# Minibinder substitutions against prophage PssSM-02

The target is a protein from the Pseudomonas prophage PssSM-02.

Target sequence: MSAKPKASAYKQIADEAVFQLACGKEFASWMAALMTAIRDDHKHSDGRNSAGLAELGVYLADAHLADVERSVDDINGSLSSLGGAQ

Starting binder: RQELLDAIDKVLALVGANADSEEVREAQRRIEGKRAAVDGGSKDVQDLFVILRNARRAFFSMRRAGSGADDEAYALLSELVHKIIPFLYNN

Predicted structure:
């Protein structure tokens, strides 16, 4: 709590938050590519590949949700340790 | 195919350059094993999920160890996802 490198600890928290925002940007890109592929599958392949594409989407969404939940907990915990916020 | 294998190889190169822990090295081996299956003609979606899961595990482990390759790691992960999608579509 009285650690002298407090500015470094806040920088680490900010760096983690920026990293998680970048992950969210990539996730949105993946969802756009997936929806495009599903739409094209219906146009050109009679929807035959949509089950596999949907499985990938579920996997990526579940993984991303877990990452976001963990990151929120970690950041809140780090902030509580440094500033006493709850 | 070859674009997917190339994307996997880029992931393996970054993982190998930063393999400071047993967790990262094990993820590397699992990715290598499934790369061999894909190279040999596997069309099993589960092989692709193993590759993707272990790439994510390796990159998060490297980030916790302070590797500093975060932007490159996520760019490669994104490239991998973008190559997996057309591979699934063409199967």
């Amino acid at each position: 709590m009285s650690a002298k490198p407090k500015a470094s600890a806040y920088k680490q928290i900010a760096d983690e938050a920026v990293f998680q925002l970048a992950c969210g940007k990539e996730f949105a890109s993946w969802m756009a590519a997936l929806m495009t592929a599903i739409r094209d599958d219906h146009k050109h392949s009679d929807g035959r590949n949509s089950a596999g594409l949907a499985e990938l989407g579920v996997y990526l969404a579940d993984a991303h949700l877990a990452d976001v939940e963990r990151s929120v907990d970690d950041i809140n915990g780090s902030l509580s340790s440094l500033g006493g916020a709850q | 195919r070859q674009e997917l294998l190339d994307a996997i190889d880029k992931v393996l190169a970054l993982v190998g350059a930063n393999a400071d822990s047993e967790e990262v090295r094990e993820a590397q081996r699992r990715i290598e094993g499934k790369r061999a299956a894909v190279d040999g003609g596997s069309k099993d979606v589960q092989d692709l999920f193993v590759i993707l899961r272990n790439a994510r595990r390796a990159f998060f482990s490297m980030r916790r160890a302070g590797s500093g390759a975060d932007d490159e790691a996520y760019a490669l992960l994104s490239e991998l996802v973008h190559k997996i999608i057309p591979f699934l579509y063409n199967n």

Every structure and every effect on binding described here is predicted by computation rather than measured.

## Ser78 to Thr

Q: Binder Ser78 lies against target Glu26 and Trp30 and hydrogen-bonds to both. Is it true that changing it to Thr would leave binding unaffected?

A: No, predicted binding drops, and the mutant has no reliable pose. Thr keeps a hydroxyl, so its extra methyl probably crowds the site. The starting design remains the current lead.

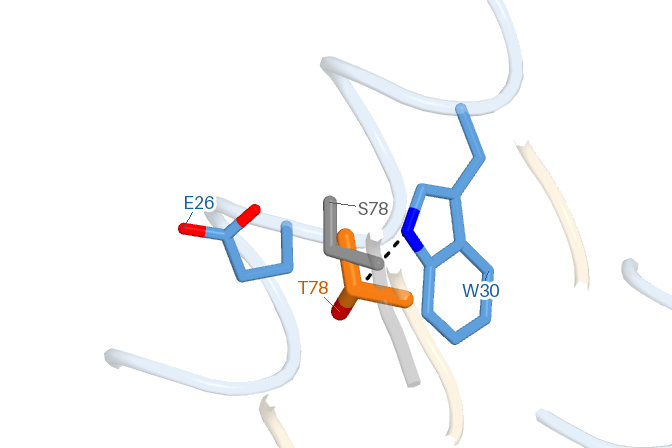
Binder Ser78 (gray) to Thr (orange), with target Glu26 and Trp30 in blue. The close-ups each come from a single predicted structure, whose polar contacts are dashed; the text follows the consensus of the predictions, so the two can differ.

## Leu88 to His

Q: Binder Leu88 rests on target Leu53 and Leu56. Is His here a gain or a loss for binding?

A: Seemingly a large loss, with no convincing computed pose. A polar ring probably makes a poor partner for these hydrophobic leucines. Leu88 stays.

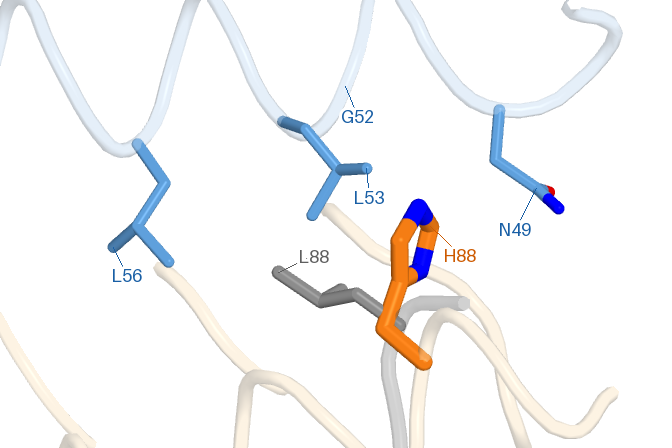
Leu88 to His, with target Asn49, Gly52, Leu53 and Leu56.

## Ser78 to Val

Q: If binder Ser78, the hydrogen-bond partner of target Glu26 and Trp30, became Val, would binding suffer?

A: Yes, predicted binding suffers badly, and the binder's placement is uncertain. Val branches like Thr but has no hydroxyl, so it likely adds lost hydrogen bonds to the crowding. Ser78 is kept.

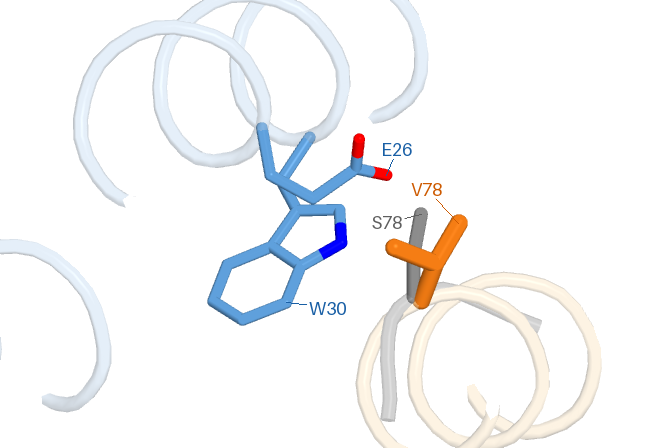
Ser78 to Val, beside target Glu26 and Trp30.

## Val81 to Ala

Q: Binder Val81 sits against target Trp30 and Leu60. Is binding lost with Ala in its place?

A: Yes, modelled binding declines sharply, and no dependable pose emerges. Ala is probably too short to fill the space beside these nonpolar side chains. The current lead keeps Val81.

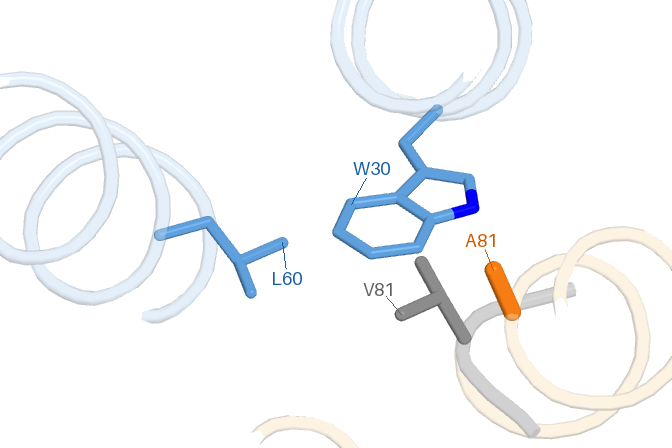
Val81 to Ala, with target Trp30 and Leu60.

## Leu77 to Asp

Q: Binder Leu77 touches target Trp30. Is it true that substituting Asp would leave binding unaffected?

A: No, binding is predicted to drop steeply, and the mutant cannot be placed with confidence. The likely cost is putting a carboxylate, which prefers water, against an aromatic surface. Leu77 remains.

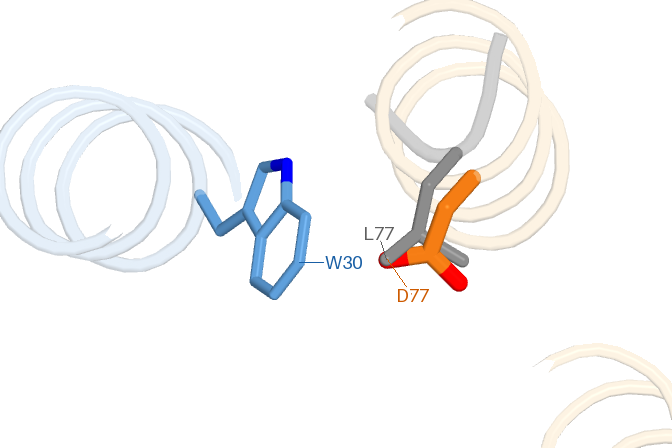
Leu77 to Asp, next to target Trp30.

## Leu52 to Lys

Q: Binder Leu52 leans on target Tyr59. Would you call Lys here a gain or a loss for binding?

A: A large loss, by prediction, with the bound arrangement left unclear. Lys has a hydrocarbon stem, but its charged tip is probably costly to bury beside the tyrosine ring. The substitution is dropped.

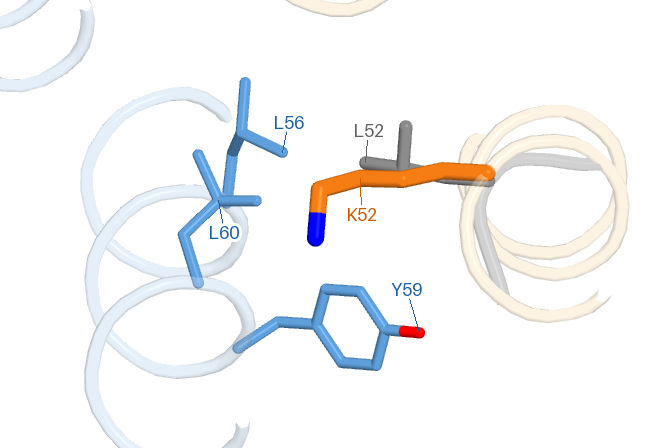
Leu52 to Lys, laid onto the earlier design's pose, with target Leu56, Tyr59 and Leu60.

## His82 to Phe

Q: Binder His82 hydrogen-bonds to target Ser29. If it became Phe, would binding suffer?

A: No, predicted binding holds about steady. Phe gives up the hydrogen bond and lies against target Ser29, Trp30 and Ala33, while binder Ile85 loses target Ala33 and binder Leu88 loses target Leu53. The gains and losses may cancel. The current lead keeps His82.

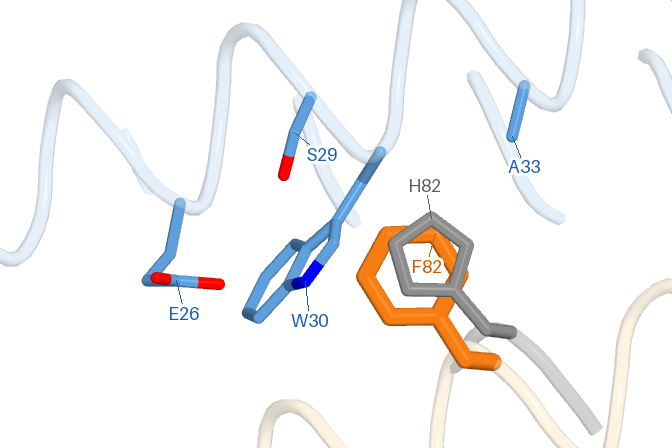
His82 to Phe, with target Glu26, Ser29, Trp30 and Ala33.

## Leu77 to Ile

Q: Is binding lost when binder Leu77, which rests on target Trp30, becomes Ile?

A: No, it is essentially preserved in the prediction. Ile only grazes Trp30, but binder Phe59 now meets target Phe19, and binder Tyr89 meets target Ala37. Taken with the Asp mutant, this suggests that nonpolar character matters more here than exact shape. With no clear gain, Leu77 stays.

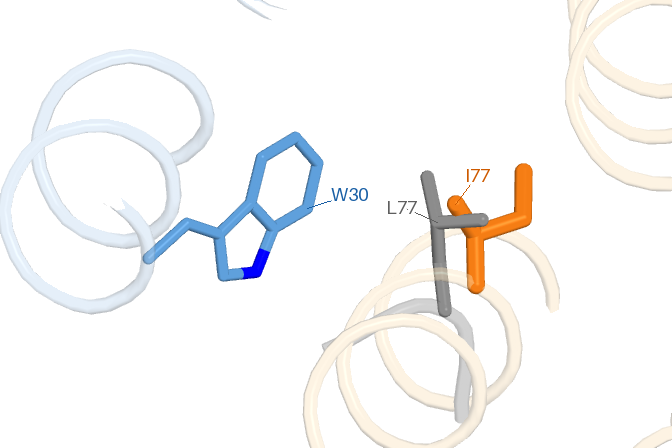
Leu77 to Ile, beside target Trp30.

## Leu52 to Asn

Q: Binder Leu52 contacts target Tyr59. Is it true that Asn here would leave binding unaffected?

A: No, computed binding drops a long way, with no trustworthy pose. Asn is neutral, so charge alone cannot explain the losses at this position. Tyr59 seems to need a hydrophobic partner, and Leu52 is retained.

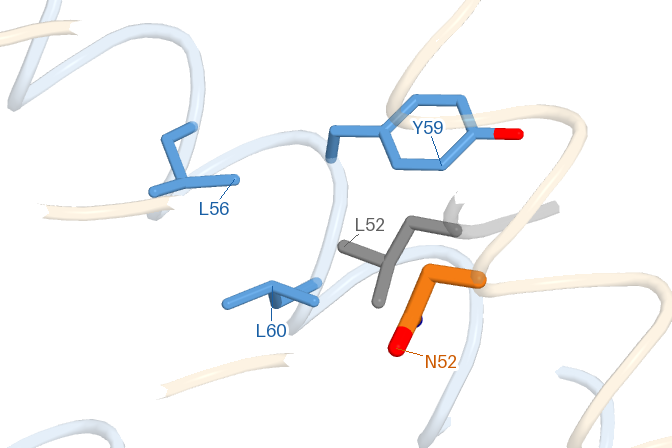
Leu52 to Asn, with target Leu56, Tyr59 and Leu60.

## Phe49 to Ile

Q: Binder Phe49 lies against target Glu55 and Leu56. In your view, is the Ile mutant a gain or a loss for binding?

A: A large predicted gain. Ile keeps both contacts and adds target Tyr59. Nearby, binder Val45 now touches target Gly52 and Glu55, and binder Gln46 hydrogen-bonds to that glutamate. The smaller side chain probably lets the binder's third helix settle closer to the target. This mutant becomes the current lead.

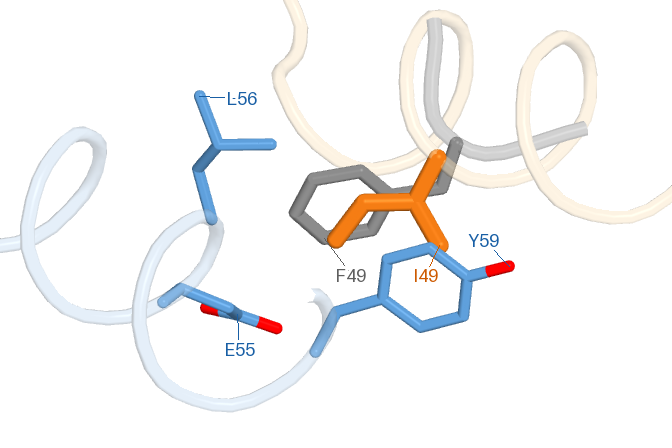
Phe49 to Ile, with target Glu55, Leu56 and Tyr59.

## Val81 to Leu

Q: In the current lead, now carrying Ile49, binder Val81 still touches target Trp30 and Leu60. If it became Leu, would binding suffer?

A: Yes, modelled binding suffers greatly. Leu keeps those contacts and adds target Leu56, but binder Ser78 loses its hydrogen bond and packing with target Glu26, and binder His82 loses its bond to target Ser29. The extra bulk may prop the binder's fourth helix away from the target. Val81 stays.

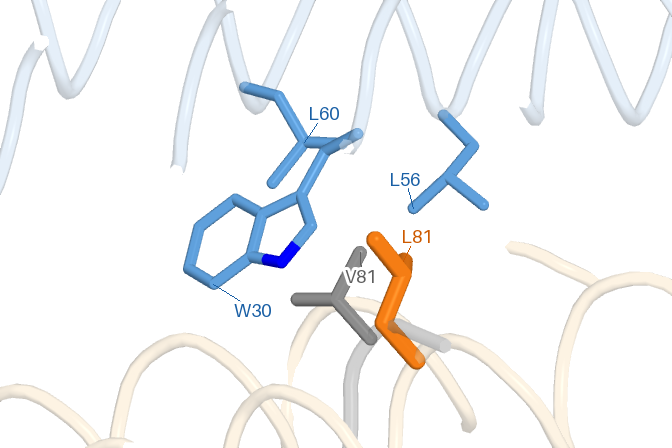
Val81 to Leu, with target Trp30, Leu56 and Leu60.

## Leu52 to Arg

Q: Is binding lost if Arg replaces binder Leu52 against target Tyr59?

A: Yes, predicted binding declines steeply, and the pose is unresolved. Arg can stack on aromatic rings, yet it fares like Lys and Asn, suggesting that this site excludes polar groups. The current lead is unchanged.

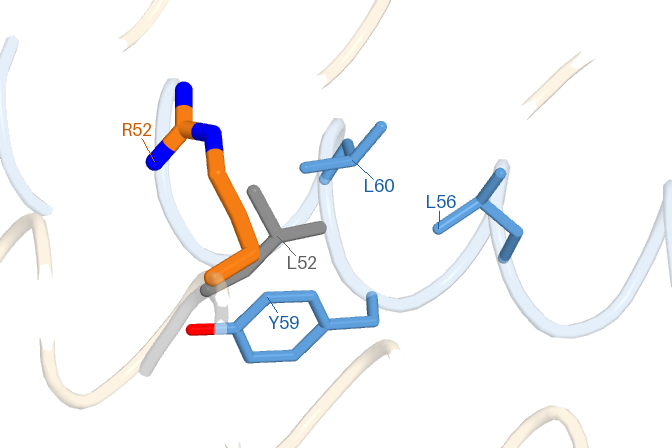
Leu52 to Arg, with target Leu56, Tyr59 and Leu60.

## Arg56 to Gly

Q: Binder Arg56 touches target Ala63 and forms a salt bridge with target Asp67, close to the like charge of target Arg70. Is it true that Gly would leave binding unaffected?

A: No, predicted binding drops heavily. Gly only brushes target Tyr59 and Leu60, and the binder shifts. Its Val45 trades target Gly52 and Glu55 for Asn49, its Ile49 gains target Gly52 and Leu53, and its Gln46 loses the bond to target Glu55. The salt bridge probably anchors the pose, and Gly may also loosen the helix. Arg56 is kept.

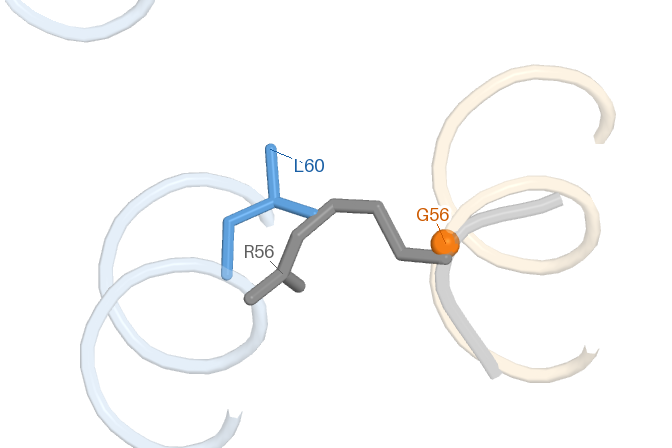
Arg56 to Gly, with the old binder laid onto the new pose near target Leu60.

## Ile85 to Leu

Q: Binder Ile85 sits on target Ala33 and Leu34. Is Leu here a gain or a loss for binding?

A: A loss, as modelled. Leu touches the same residues, but binder Ser78 no longer packs against target Glu26, and binder His82 loses its hydrogen bond to target Ser29. Moving the side chain's branch point apparently disturbs the fit along the helix. Ile85 remains.

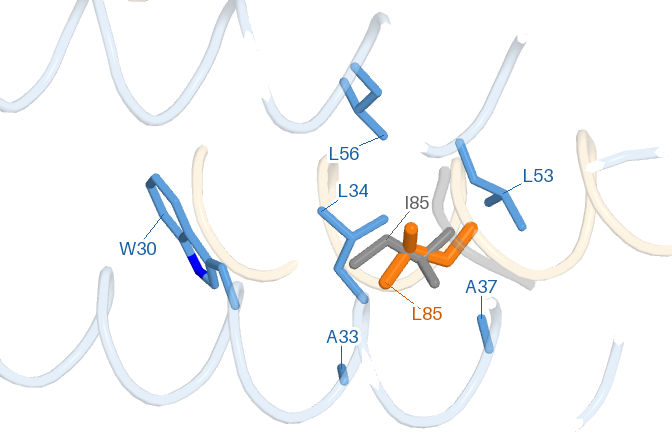
Ile85 to Leu, with target residues including Trp30, Ala33 and Leu34.

## Tyr89 to His

Q: Binder Tyr89 touches target Asp40, Asp41 and Leu53 and hydrogen-bonds to the Asp40 backbone, while its own backbone bonds to target Asn49. If it became His, would binding suffer?

A: No, binding is expected to hold roughly steady. His touches target Ala37, Asp40 and Asp41, hydrogen-bonds to the backbone of Ala37 and Asp41, and keeps the Asn49 bond. One set of ring contacts seems about as useful as the other. His is not carried forward.

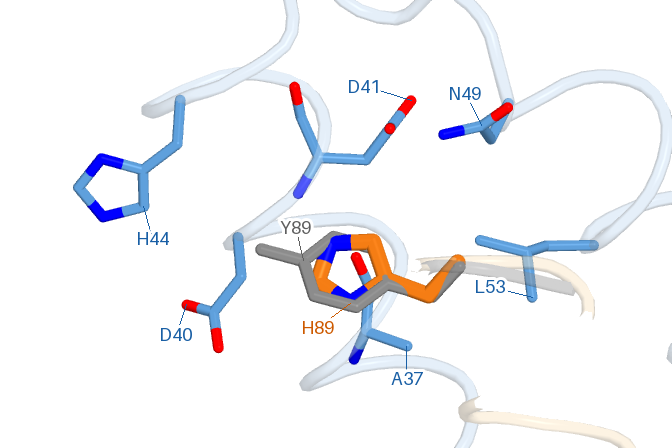
Tyr89 to His, with target residues including Ala37, Asp40, Asp41 and Asn49.

## Val81 to Met

Q: Is binding lost when binder Val81, nestled against target Trp30 and Leu60, becomes Met?

A: Yes, predicted binding declines. Met keeps both contacts, but binder Ser78 loses its packing with target Glu26, and binder His82 loses its bond to target Ser29 and its contact with Trp30. With Ala apparently too small and Leu and Met too large, the site seems sized for Val, which stays.

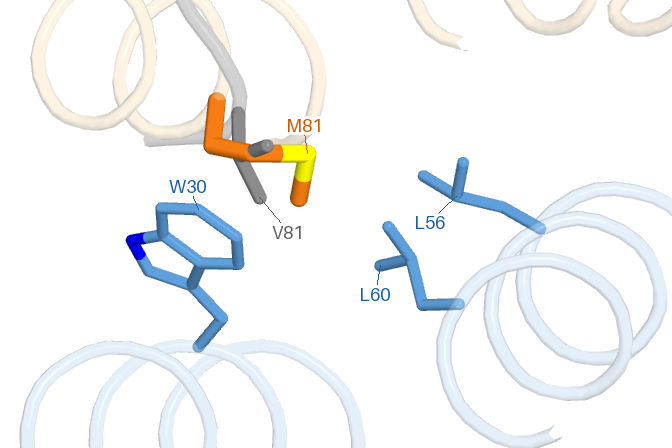
Val81 to Met, with target Trp30, Leu56 and Leu60.

## Tyr74 to Arg

Q: Binder Tyr74 lies against target Cys23, Glu26 and Trp30 and hydrogen-bonds to the Cys23 backbone. Is it true that Arg would leave binding unaffected?

A: No, predicted binding rises. Arg gives up the hydrogen bond and the Trp30 contact, and stretches along target Phe19, Ala22, Cys23 and Glu26. Its long chain may suit this surface, and its positive charge may complement Glu26, although no salt bridge appears. This mutant becomes the current lead.

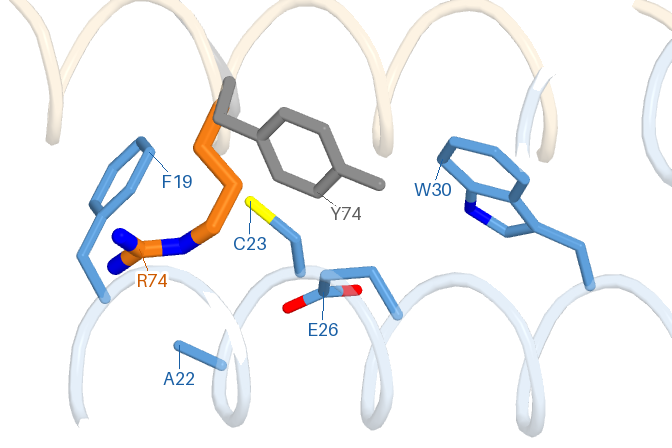
Tyr74 to Arg, with target Phe19, Ala22, Cys23, Glu26 and Trp30.

## Tyr89 to Ala

Q: With Ile49 and Arg74 in the binder, its Tyr89 touches target Ala37, Asp40 and Asp41 and bonds through its backbone to target Asn49. Is Ala here a gain or a loss for binding?

A: Seemingly a gain, going by the prediction. Ala keeps only the backbone bond, while binder Val45 takes over the contact with target Leu56 from binder Ile49. These contacts do not readily explain the improvement, though the His and Ala mutants together suggest that the tyrosine ring is dispensable. Ala89 is carried forward.

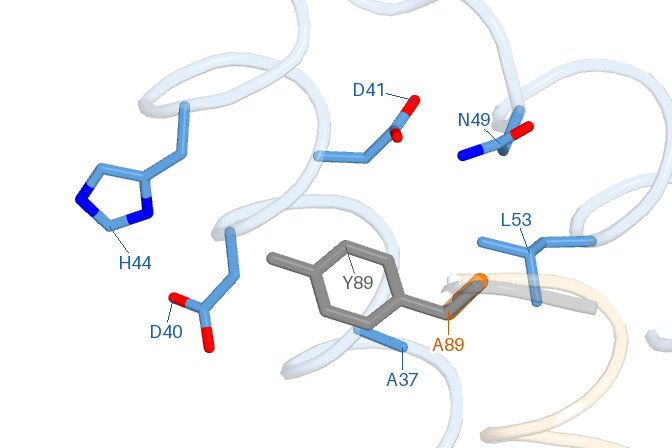
Tyr89 to Ala, with target residues including Ala37, Asp40, Asp41 and Asn49.

## What the target wants from a binder

The best design overall combines Phe49 to Ile, Tyr74 to Arg and Tyr89 to Ala, and its predicted binding is far better than that of the start.

Final binder: RQELLDAIDKVLALVGANADSEEVREAQRRIEGKRAAVDGGSKDVQDLIVILRNARRAFFSMRRAGSGADDEARALLSELVHKIIPFLANN

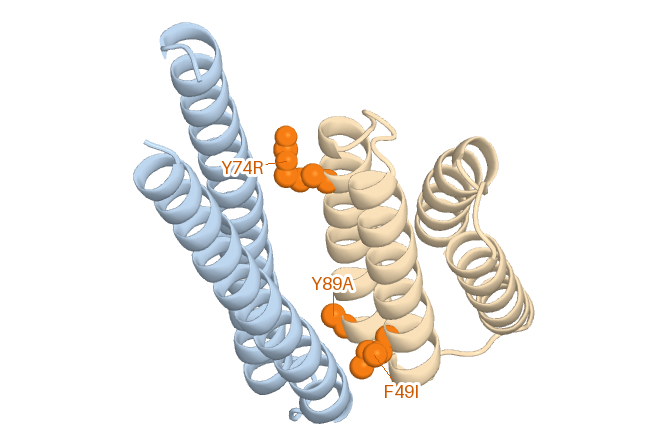
The final complex, with the target in pale blue, the binder in pale orange, and binder Ile49, Arg74 and Ala89 as orange spheres.

The binder's third and fourth helices carry the modelled interface. On the third, the predictions favor compact hydrophobic side chains against target Tyr59, namely Ile at 49 and Leu at 52. They also favor Arg at 56, which forms a salt bridge with target Asp67.

On the fourth helix, they favor a long, positive Arg at 74 and a small Ser at 78 that bonds to target Glu26 and Trp30. Binder Leu77, Val81, Ile85 and Leu88 form a nonpolar stripe over target Trp30, Ala33, Leu34, Leu53, Leu56 and Leu60. Binder position 77 tolerates Ile and position 82 tolerates Phe, while 89 does best with Ala, leaving its backbone to bond to target Asn49.

The predictions argue against polar or charged residues at binder positions 52, 77 and 88, Gly at 56, branching at 78, a change of size at 81 and Leu at 85. They favor side chains that fit without disturbing their neighbors, even when a bulkier one would touch more of the target.